The target was a diguanylate cyclase from Novimethylophilus kurashikiensis.

Target sequence: MLQEDAANGRARELWAWDNSAMATIDIKQQHTLGREAAKQSAEKIAQKLKRELNADYRWQGETLKFDCPGAQGGIEVGEHEVRVAVDLSFLLRPMKGRIEREIHEYLAECLG

Starting nanobody, numbered sequentially along the chain: QVQLVESGGRLVQTGGSLRLSCAASGDTFGVEVMGWFRQAPGKEREFVAAISLESGAAYYADSVAGRFTISRDNAKNTVALQMNSLKPEDTAIYYCAAVAFYGRLIWEIYWGQGTQVTVSS

The predicted pose of the binder on its target:
């Protein structure tokens, strides 16, 4: 479904999405925070996305799953690394490089 | 707020050509991508084409690649969709879409009201 539902506030099926290798963006970032502190950082990122992009999010185990206009994905939190996988709608794919670069920089700021 | 107005939809015969236009107005400073989706009766809205307004890079659905061309005129904040070799399967309401960026990882997606394209045999 290519329909944008963010204006309605309706949550998409976040938990049906998995962190497969088929994602448009797939970033791994090392960290030394430990899992608990890294989960707190991921939660802060999700709260920012909710505030600024009208995102919806939920935890599923160690993965924070999110959905926002034109993008959905997850933040998989490990003891020593975080993996961010994002599936971009075709409308956002021309901006993939910019979005990926911004994610890299944001993760470095939050986990470094 | 960004307003999008499509134009150019009409009845054409199979094999014909048609050019759609979409103009963006309002607060267009952050608009970085414009594109087209379509919705045929009884079907879900599907992607047709998109173009980066900065780079000019264009992307197409497989079903229209080689037949449709998206182009931009940044001075007027418009995009056009040139549709050649039209088929009855291309019959749909065509919607313009735009993505405006307002900061790091902050964007909005805007939609037009649509323009009808009908391809007869």
């Amino acid at each position: 479904m290519l329909q944008e539902d963010a204006a309605n506030g309706r949550a998409r099926e976040l938990w049906a999405w998995d962190n497969s290798a088929m994602a448009t963006i797939d970033i791994k970032q090392q960290h030394t925070l430990g899992r608990e502190a890294a989960k707190q950082s991921a939660e802060k990122i999700a709260q920012k996305l909710k505030r600024e992009l009208n995102a919806d999010y939920r935890w599923q185990g160690e993965t924070l799953k999110f959905d926002c206009p034109g993008a959905q994905g997850g933040i998989e939190v490990g003891e020593h690394e975080v993996r961010v996988a994002v599936d971009l709608s075709f409308l956002l794919r021309p901006m993939k490089g910019r979005i990926e670069r911004e994610i890299h920089e944001y993760l470095a700021e939050c986990l470094g | 707020q960004v307003q999008l107005v499509e134009s150019g939809g009409r009845l054409v015969q199979t094999g014909g050509s048609l050019r759609l236009s979409c103009a963006a107005s309002g607060d267009t400073f952050g608009v970085e991508v414009m594109g087209w989706f379509r919705q045929a009766p009884g079907k879900e809205r599907e992607f047709v084409a998109a173009i980066s307004l900065e780079s000019g890079a264009a992307y197409y659905a497989d079903s229209v690649a080689g037949r449709f061309t998206i182009s931009r005129d940044n001075a007027k904040n418009t995009v056009a969709l040139q549709m050649n070799s039209l088929k009855p399967e291309d019959t749909a309401i065509y919607y313009c879409a735009a993505v405006a960026f307002y900061g790091r990882l902050i964007w909005e997606i805007y939609w037009g009201q649509g323009t009808q394209v009908t391809v007869s045999s």

All structures and effects on binding described here were computational predictions, not measurements.

## Variant 1: V33I and I109V

In the starting binder, the first parent, V33 of CDR1 packed against target L91, P94 and M95, and I109 of CDR3 against target P69 and L91. Together, V33I and I109V were predicted to be deleterious. The pose shifted, I33 exchanged P94 for L92, and V109 lost P69. Binder F101 and L105 also lost target I99, so the pair probably disturbed packing beyond either site.

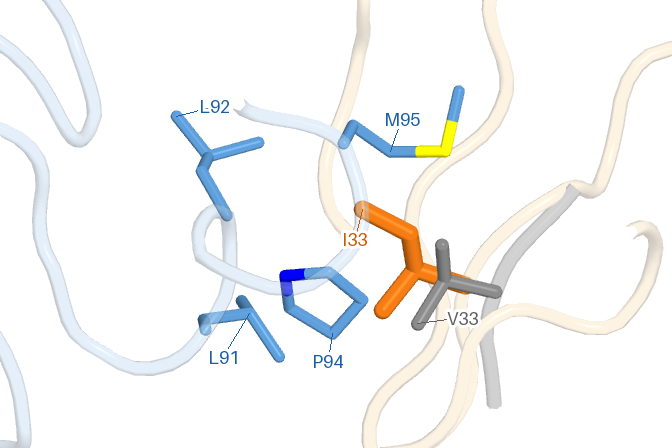
V33I beside target L91, L92, P94 and M95, with the old side chain gray, the new one orange and target residues blue. Each close-up shows one of several predicted models, with close polar atoms joined by dashes; only those that persist from model to model count as bonds in the text.

## Variant 2: W107F

W107F replaced a CDR3 tryptophan that contacted target L53, L92 and I99 and hydrogen-bonded to the P69 backbone. The predicted effect was deleterious. In a shifted pose, F107 kept only L53 and L92, probably because phenylalanine is smaller and lacks the indole NH donor.

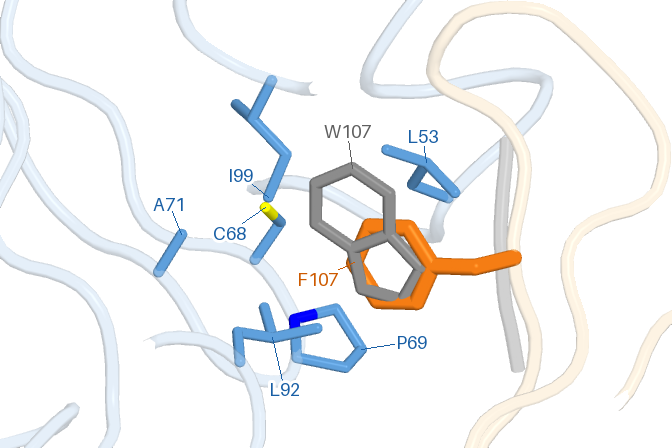
W107F among target L53, C68, P69, A71, L92 and I99.

## Variant 3: E32R

E32R reversed the charge of a CDR1 residue that lay against target M95 and formed a salt bridge with R98. It was predicted to be beneficial, and this variant became the parent. R32 retained M95 but placed a like charge near R98, so the local contacts did not explain the gain. Changes in CDR3 may have contributed: R104 gave up its salt bridge to target E102 and reached target Y106, while the L105 backbone hydrogen-bonded to E102.

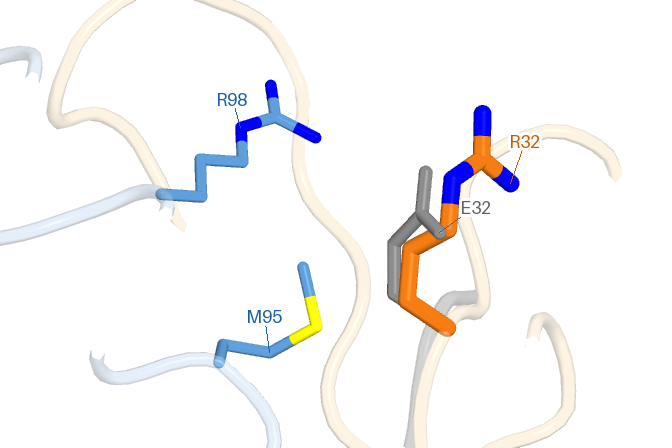
E32R beside target M95 and R98.

## Variant 4: I109W

I109W enlarged a CDR3 residue that, in the new parent, touched only target P69. This substitution was predicted to be deleterious. W109 left P69 for target G70, S89, L91 and L92, and binder A97 lost L91. The bulky ring may have displaced existing packing as it added its own.

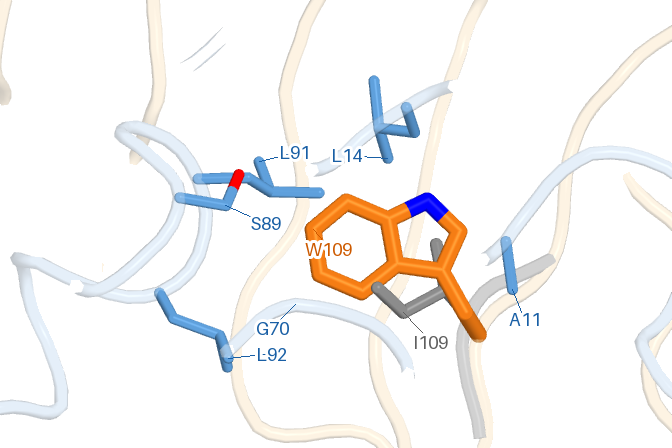
I109W near target G70, S89, L91 and L92, with the old binder laid onto the new pose.

## Variant 5: L105V

L105V shortened a CDR3 leucine that rested on target I99, E102, I103 and Y106, with a backbone hydrogen bond to E102. The prediction was strongly deleterious. V105 retained only its packing against E102, suggesting that a short, β-branched side chain could not reach the hydrophobic face of this helix.

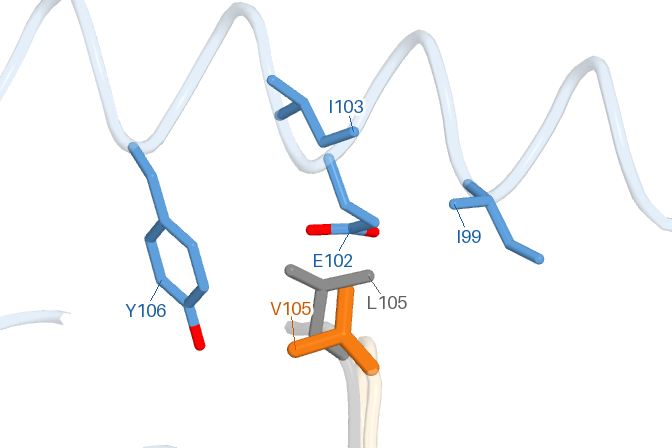
L105V beside target I99, E102, I103 and Y106.

## Variant 6: V33R and W107M

V33R altered the CDR1 contact with target P94 and M95, while W107M replaced the CDR3 contact with L53, P69, L92 and I99. The combination was predicted to be strongly deleterious. No reliable pose emerged. Charge on a nonpolar patch and loss of the indole were both plausible causes, which this variant could not separate.

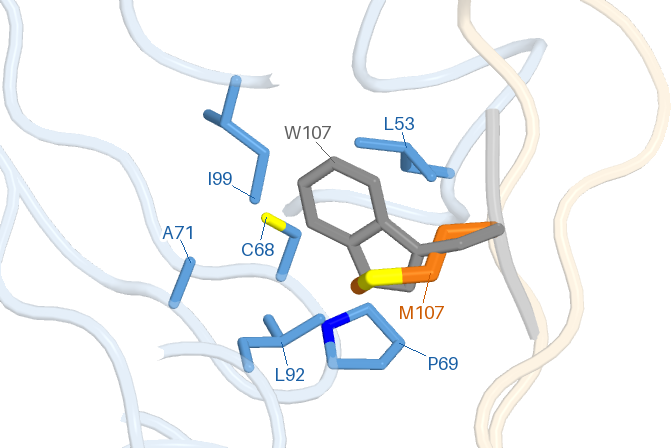
W107M near target L53, P69, L92 and I99, with the variant laid onto the earlier design's pose.

## Variant 7: R32W

R32W placed an aromatic ring in CDR1, where arginine had touched target M95 and lain close to R98. It was predicted to be deleterious. W32 packed against both residues, but binder F101 lost target R98 and I99, which suggested competition between the two rings for one surface.

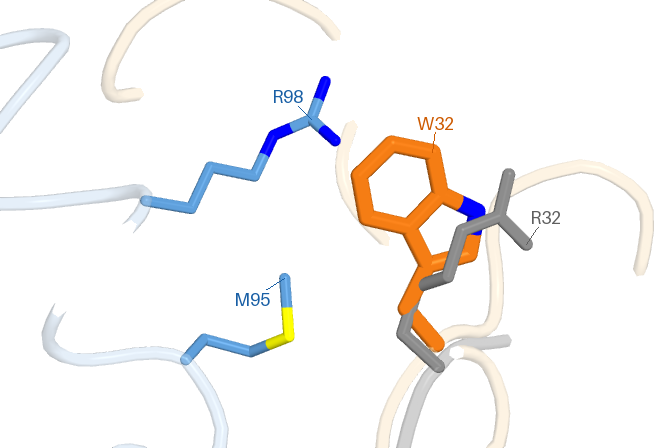
R32W beside target M95 and R98.

## Variant 8: E54D

E54D shortened a CDR2 residue that only grazed target M95. The change was predicted to be neutral, and the parent was retained. D54 made no persistent contact, consistent with a peripheral position. Binder L105 lost its backbone hydrogen bond to target E102 and R104 regained its salt bridge there, so that exchange alone seemed to matter little.

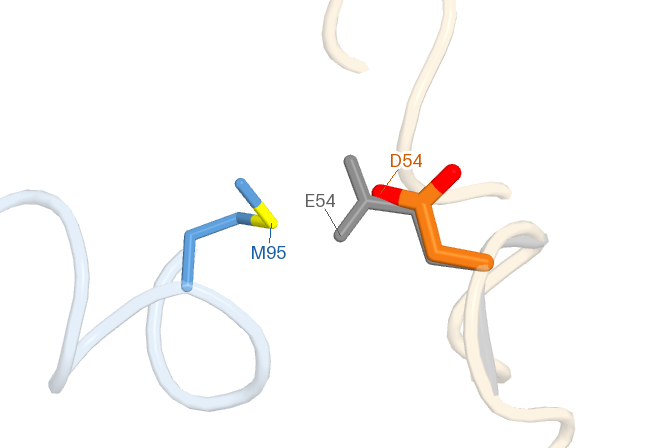
E54D near target M95.

## Variant 9: L105I

L105I moved the branch point of the leucine lying on target I99, E102, I103 and Y106. A deleterious effect was predicted. I105 contacted only target L49 and E102. Because the two isomers are similar in size and hydrophobicity, shape was the likely cause.

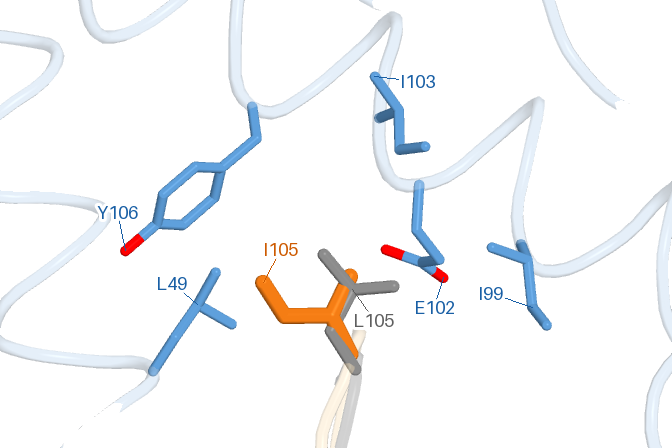
L105I among target L49, I99, E102, I103 and Y106.

## Variant 10: W107M

W107M, now made alone, replaced the tryptophan that engaged target L53, L92, I99 and the P69 backbone. It was predicted to be strongly deleterious. M107 kept L53 and L92 but lost I99 and the hydrogen bond. Phenylalanine had lost the same contacts with a milder penalty, so a rigid aromatic ring probably mattered in itself.

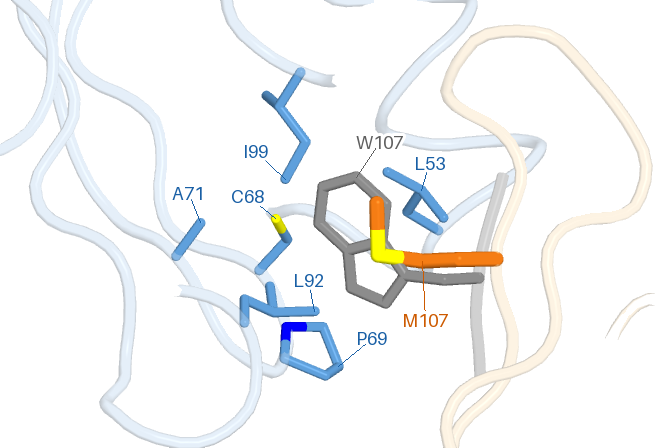
W107M among target L53, C68, P69, A71, L92 and I99.

## Variant 11: A97G

A97G removed a methyl group at the base of CDR3 that packed against target L91. The predicted effect was neutral, and the substitution was not carried forward. G97 scarcely reached L91, but binder W111 gained contact with it and may have compensated.

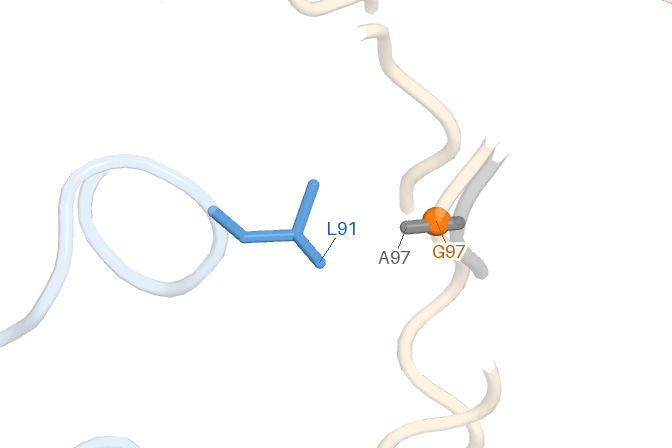
A97G beside target L91.

## Variant 12: L105N

L105N introduced an amide where leucine had contacted target I99, E102, I103 and Y106. This was predicted to be strongly deleterious. The complex could not be modelled with confidence. Asparagine resembles leucine in outline, so its polarity was probably ill suited to this largely nonpolar site.

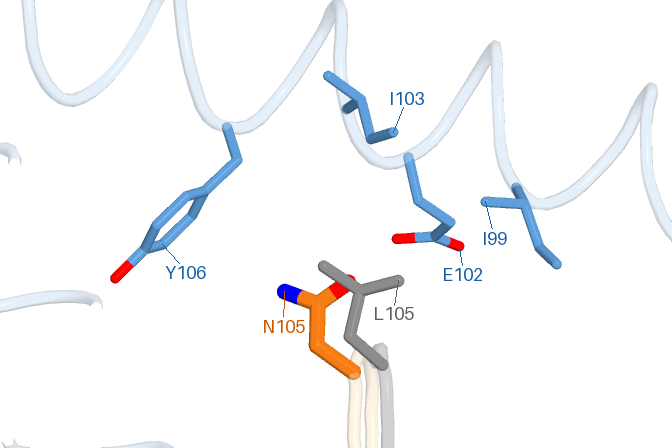
L105N beside target I99, E102, I103 and Y106.

## Variant 13: L105Y

L105Y set a phenol in place of the same leucine on target I99, E102, I103 and Y106. The outcome was predicted to be strongly deleterious. The pose moved, leaving Y105 against only target K48 and Y106. The long, polar-tipped side chain apparently did not fit the space leucine had occupied.

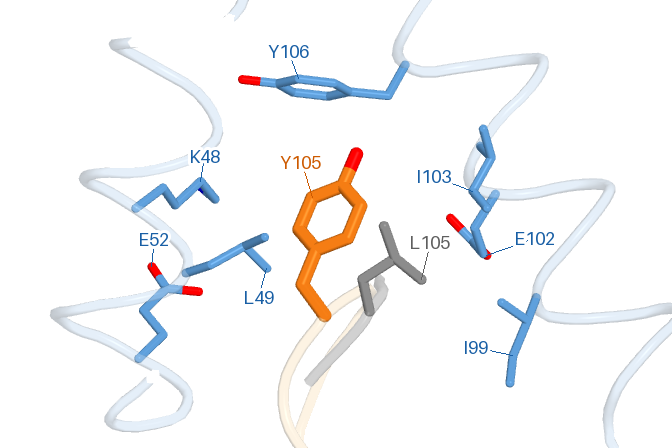
L105Y among target K48, L49, E52, I99, E102, I103 and Y106.

## Variant 14: L105F

L105F offered a wholly nonpolar ring at the leucine's contact with target I99, E102, I103 and Y106. It was predicted to be deleterious, though less so than tyrosine. F105 preserved packing on E102, I103 and Y106 but lost I99 and the backbone hydrogen bond. The site seemed to accommodate a ring imperfectly, and a hydroxylated ring still less well.

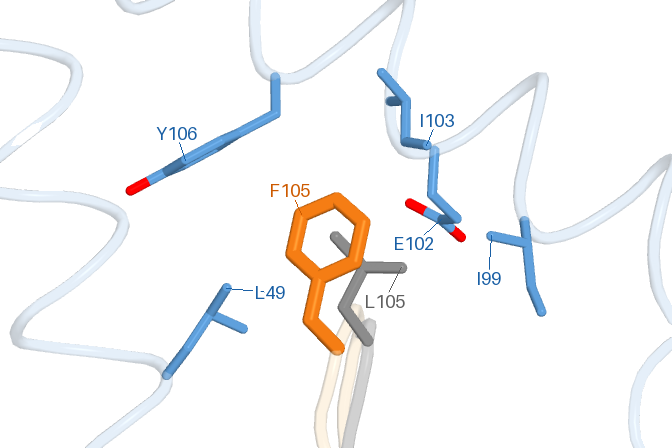
L105F among target L49, I99, E102, I103 and Y106.

## Variant 15: A57I and W107F

A57I changed a CDR2 residue with no stable target contact, and W107F replaced the tryptophan on target L53, P69, L92 and I99. The pair was predicted to be deleterious. I57 likewise made no stable contact, while F107 again lost I99 and the bond to P69. Given variant 2, W107F was the likelier cause.

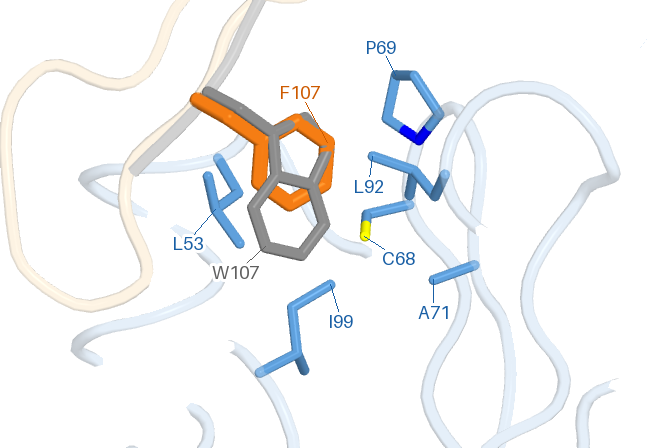
W107F among target L53, C68, P69, A71, L92 and I99.

## Variant 16: R104K and L105Y

R104K altered a CDR3 arginine that packed on target E102 and Y106 and formed a salt bridge with E109; L105Y replaced its neighbour on target I99, E102, I103 and Y106. Jointly they were predicted to be strongly deleterious. No dependable pose was obtained. Since L105Y alone had carried a large penalty, the effect of lysine remained unknown.

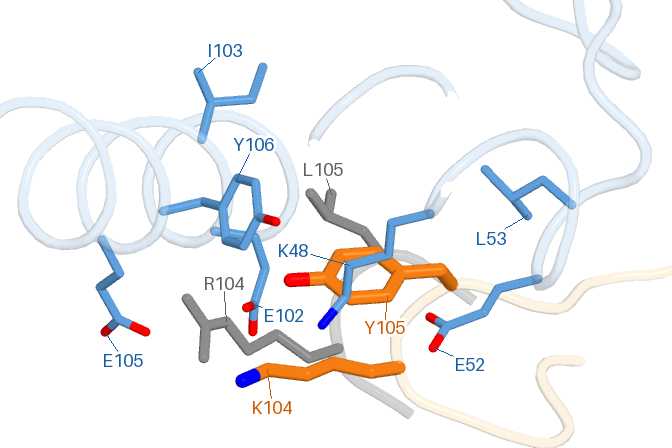
R104K and L105Y near target K48, E52, E102, I103, E105 and Y106.

## Variant 17: V99L

V99L lengthened a CDR3 residue that contacted target L91 and L92. The substitution was predicted to be beneficial and was adopted into the parent. L99 kept both contacts and added target M95, while binder I109 gained L91 and L92. The extra carbon probably filled this hydrophobic patch more completely.

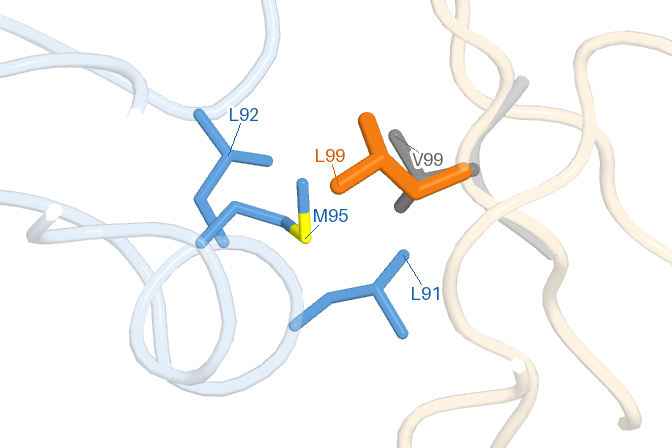
V99L beside target L91, L92 and M95.

## Variant 18: S52A and E108R

S52A in CDR2 and E108R in CDR3 changed two residues that lacked persistent target contacts. Together they were predicted to be beneficial, and both were kept. A52 lightly touched target P94, and R108 hydrogen-bonded to the backbone of target E52. The new bond and a positive charge near that glutamate offered a plausible explanation, although neither substitution was tested alone.

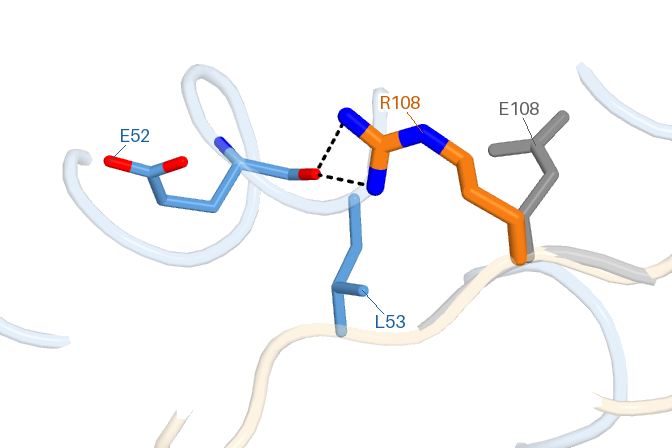
E108R beside target E52 and L53.

## Final design and interface preferences

The best design carried E32R, S52A, V99L and E108R. Its interface was modelled with confidence, and its predicted binding was much improved over the start.

Final sequence: QVQLVESGGRLVQTGGSLRLSCAASGDTFGVRVMGWFRQAPGKEREFVAAIALESGAAYYADSVAGRFTISRDNAKNTVALQMNSLKPEDTAIYYCAALAFYGRLIWRIYWGQGTQVTVSS

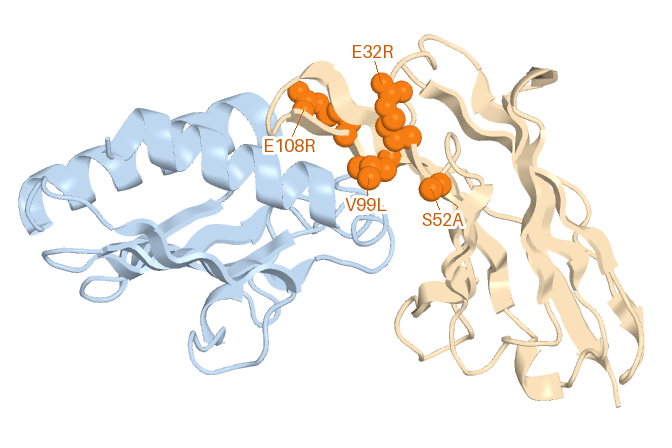
The final complex, with the target pale blue, the binder pale orange and side chains differing from the start as orange spheres.

The predictions favored a hydrophobic interface built mainly from CDR3. Binder position 107 called for tryptophan, spanning target L53, L92 and I99 and bonding to the P69 backbone. Position 105 called for leucine against target E102, I103 and Y106. The target loop from F90 to M95 was best covered by L99, supported by V33, F37, F47, Y59 and I109, with F101 extending onto target R98 and I99. Arginine was preferred at binder position 32, for unclear reasons, and featured at 104 and 108 beside target E109 and E52. Positions 54 and 97 tolerated smaller residues.

The predictions disfavored smaller side chains at binder position 107, β-branched, polar or aromatic ones at 105, and tryptophan at 32 or 109, where added contacts came at the expense of existing packing.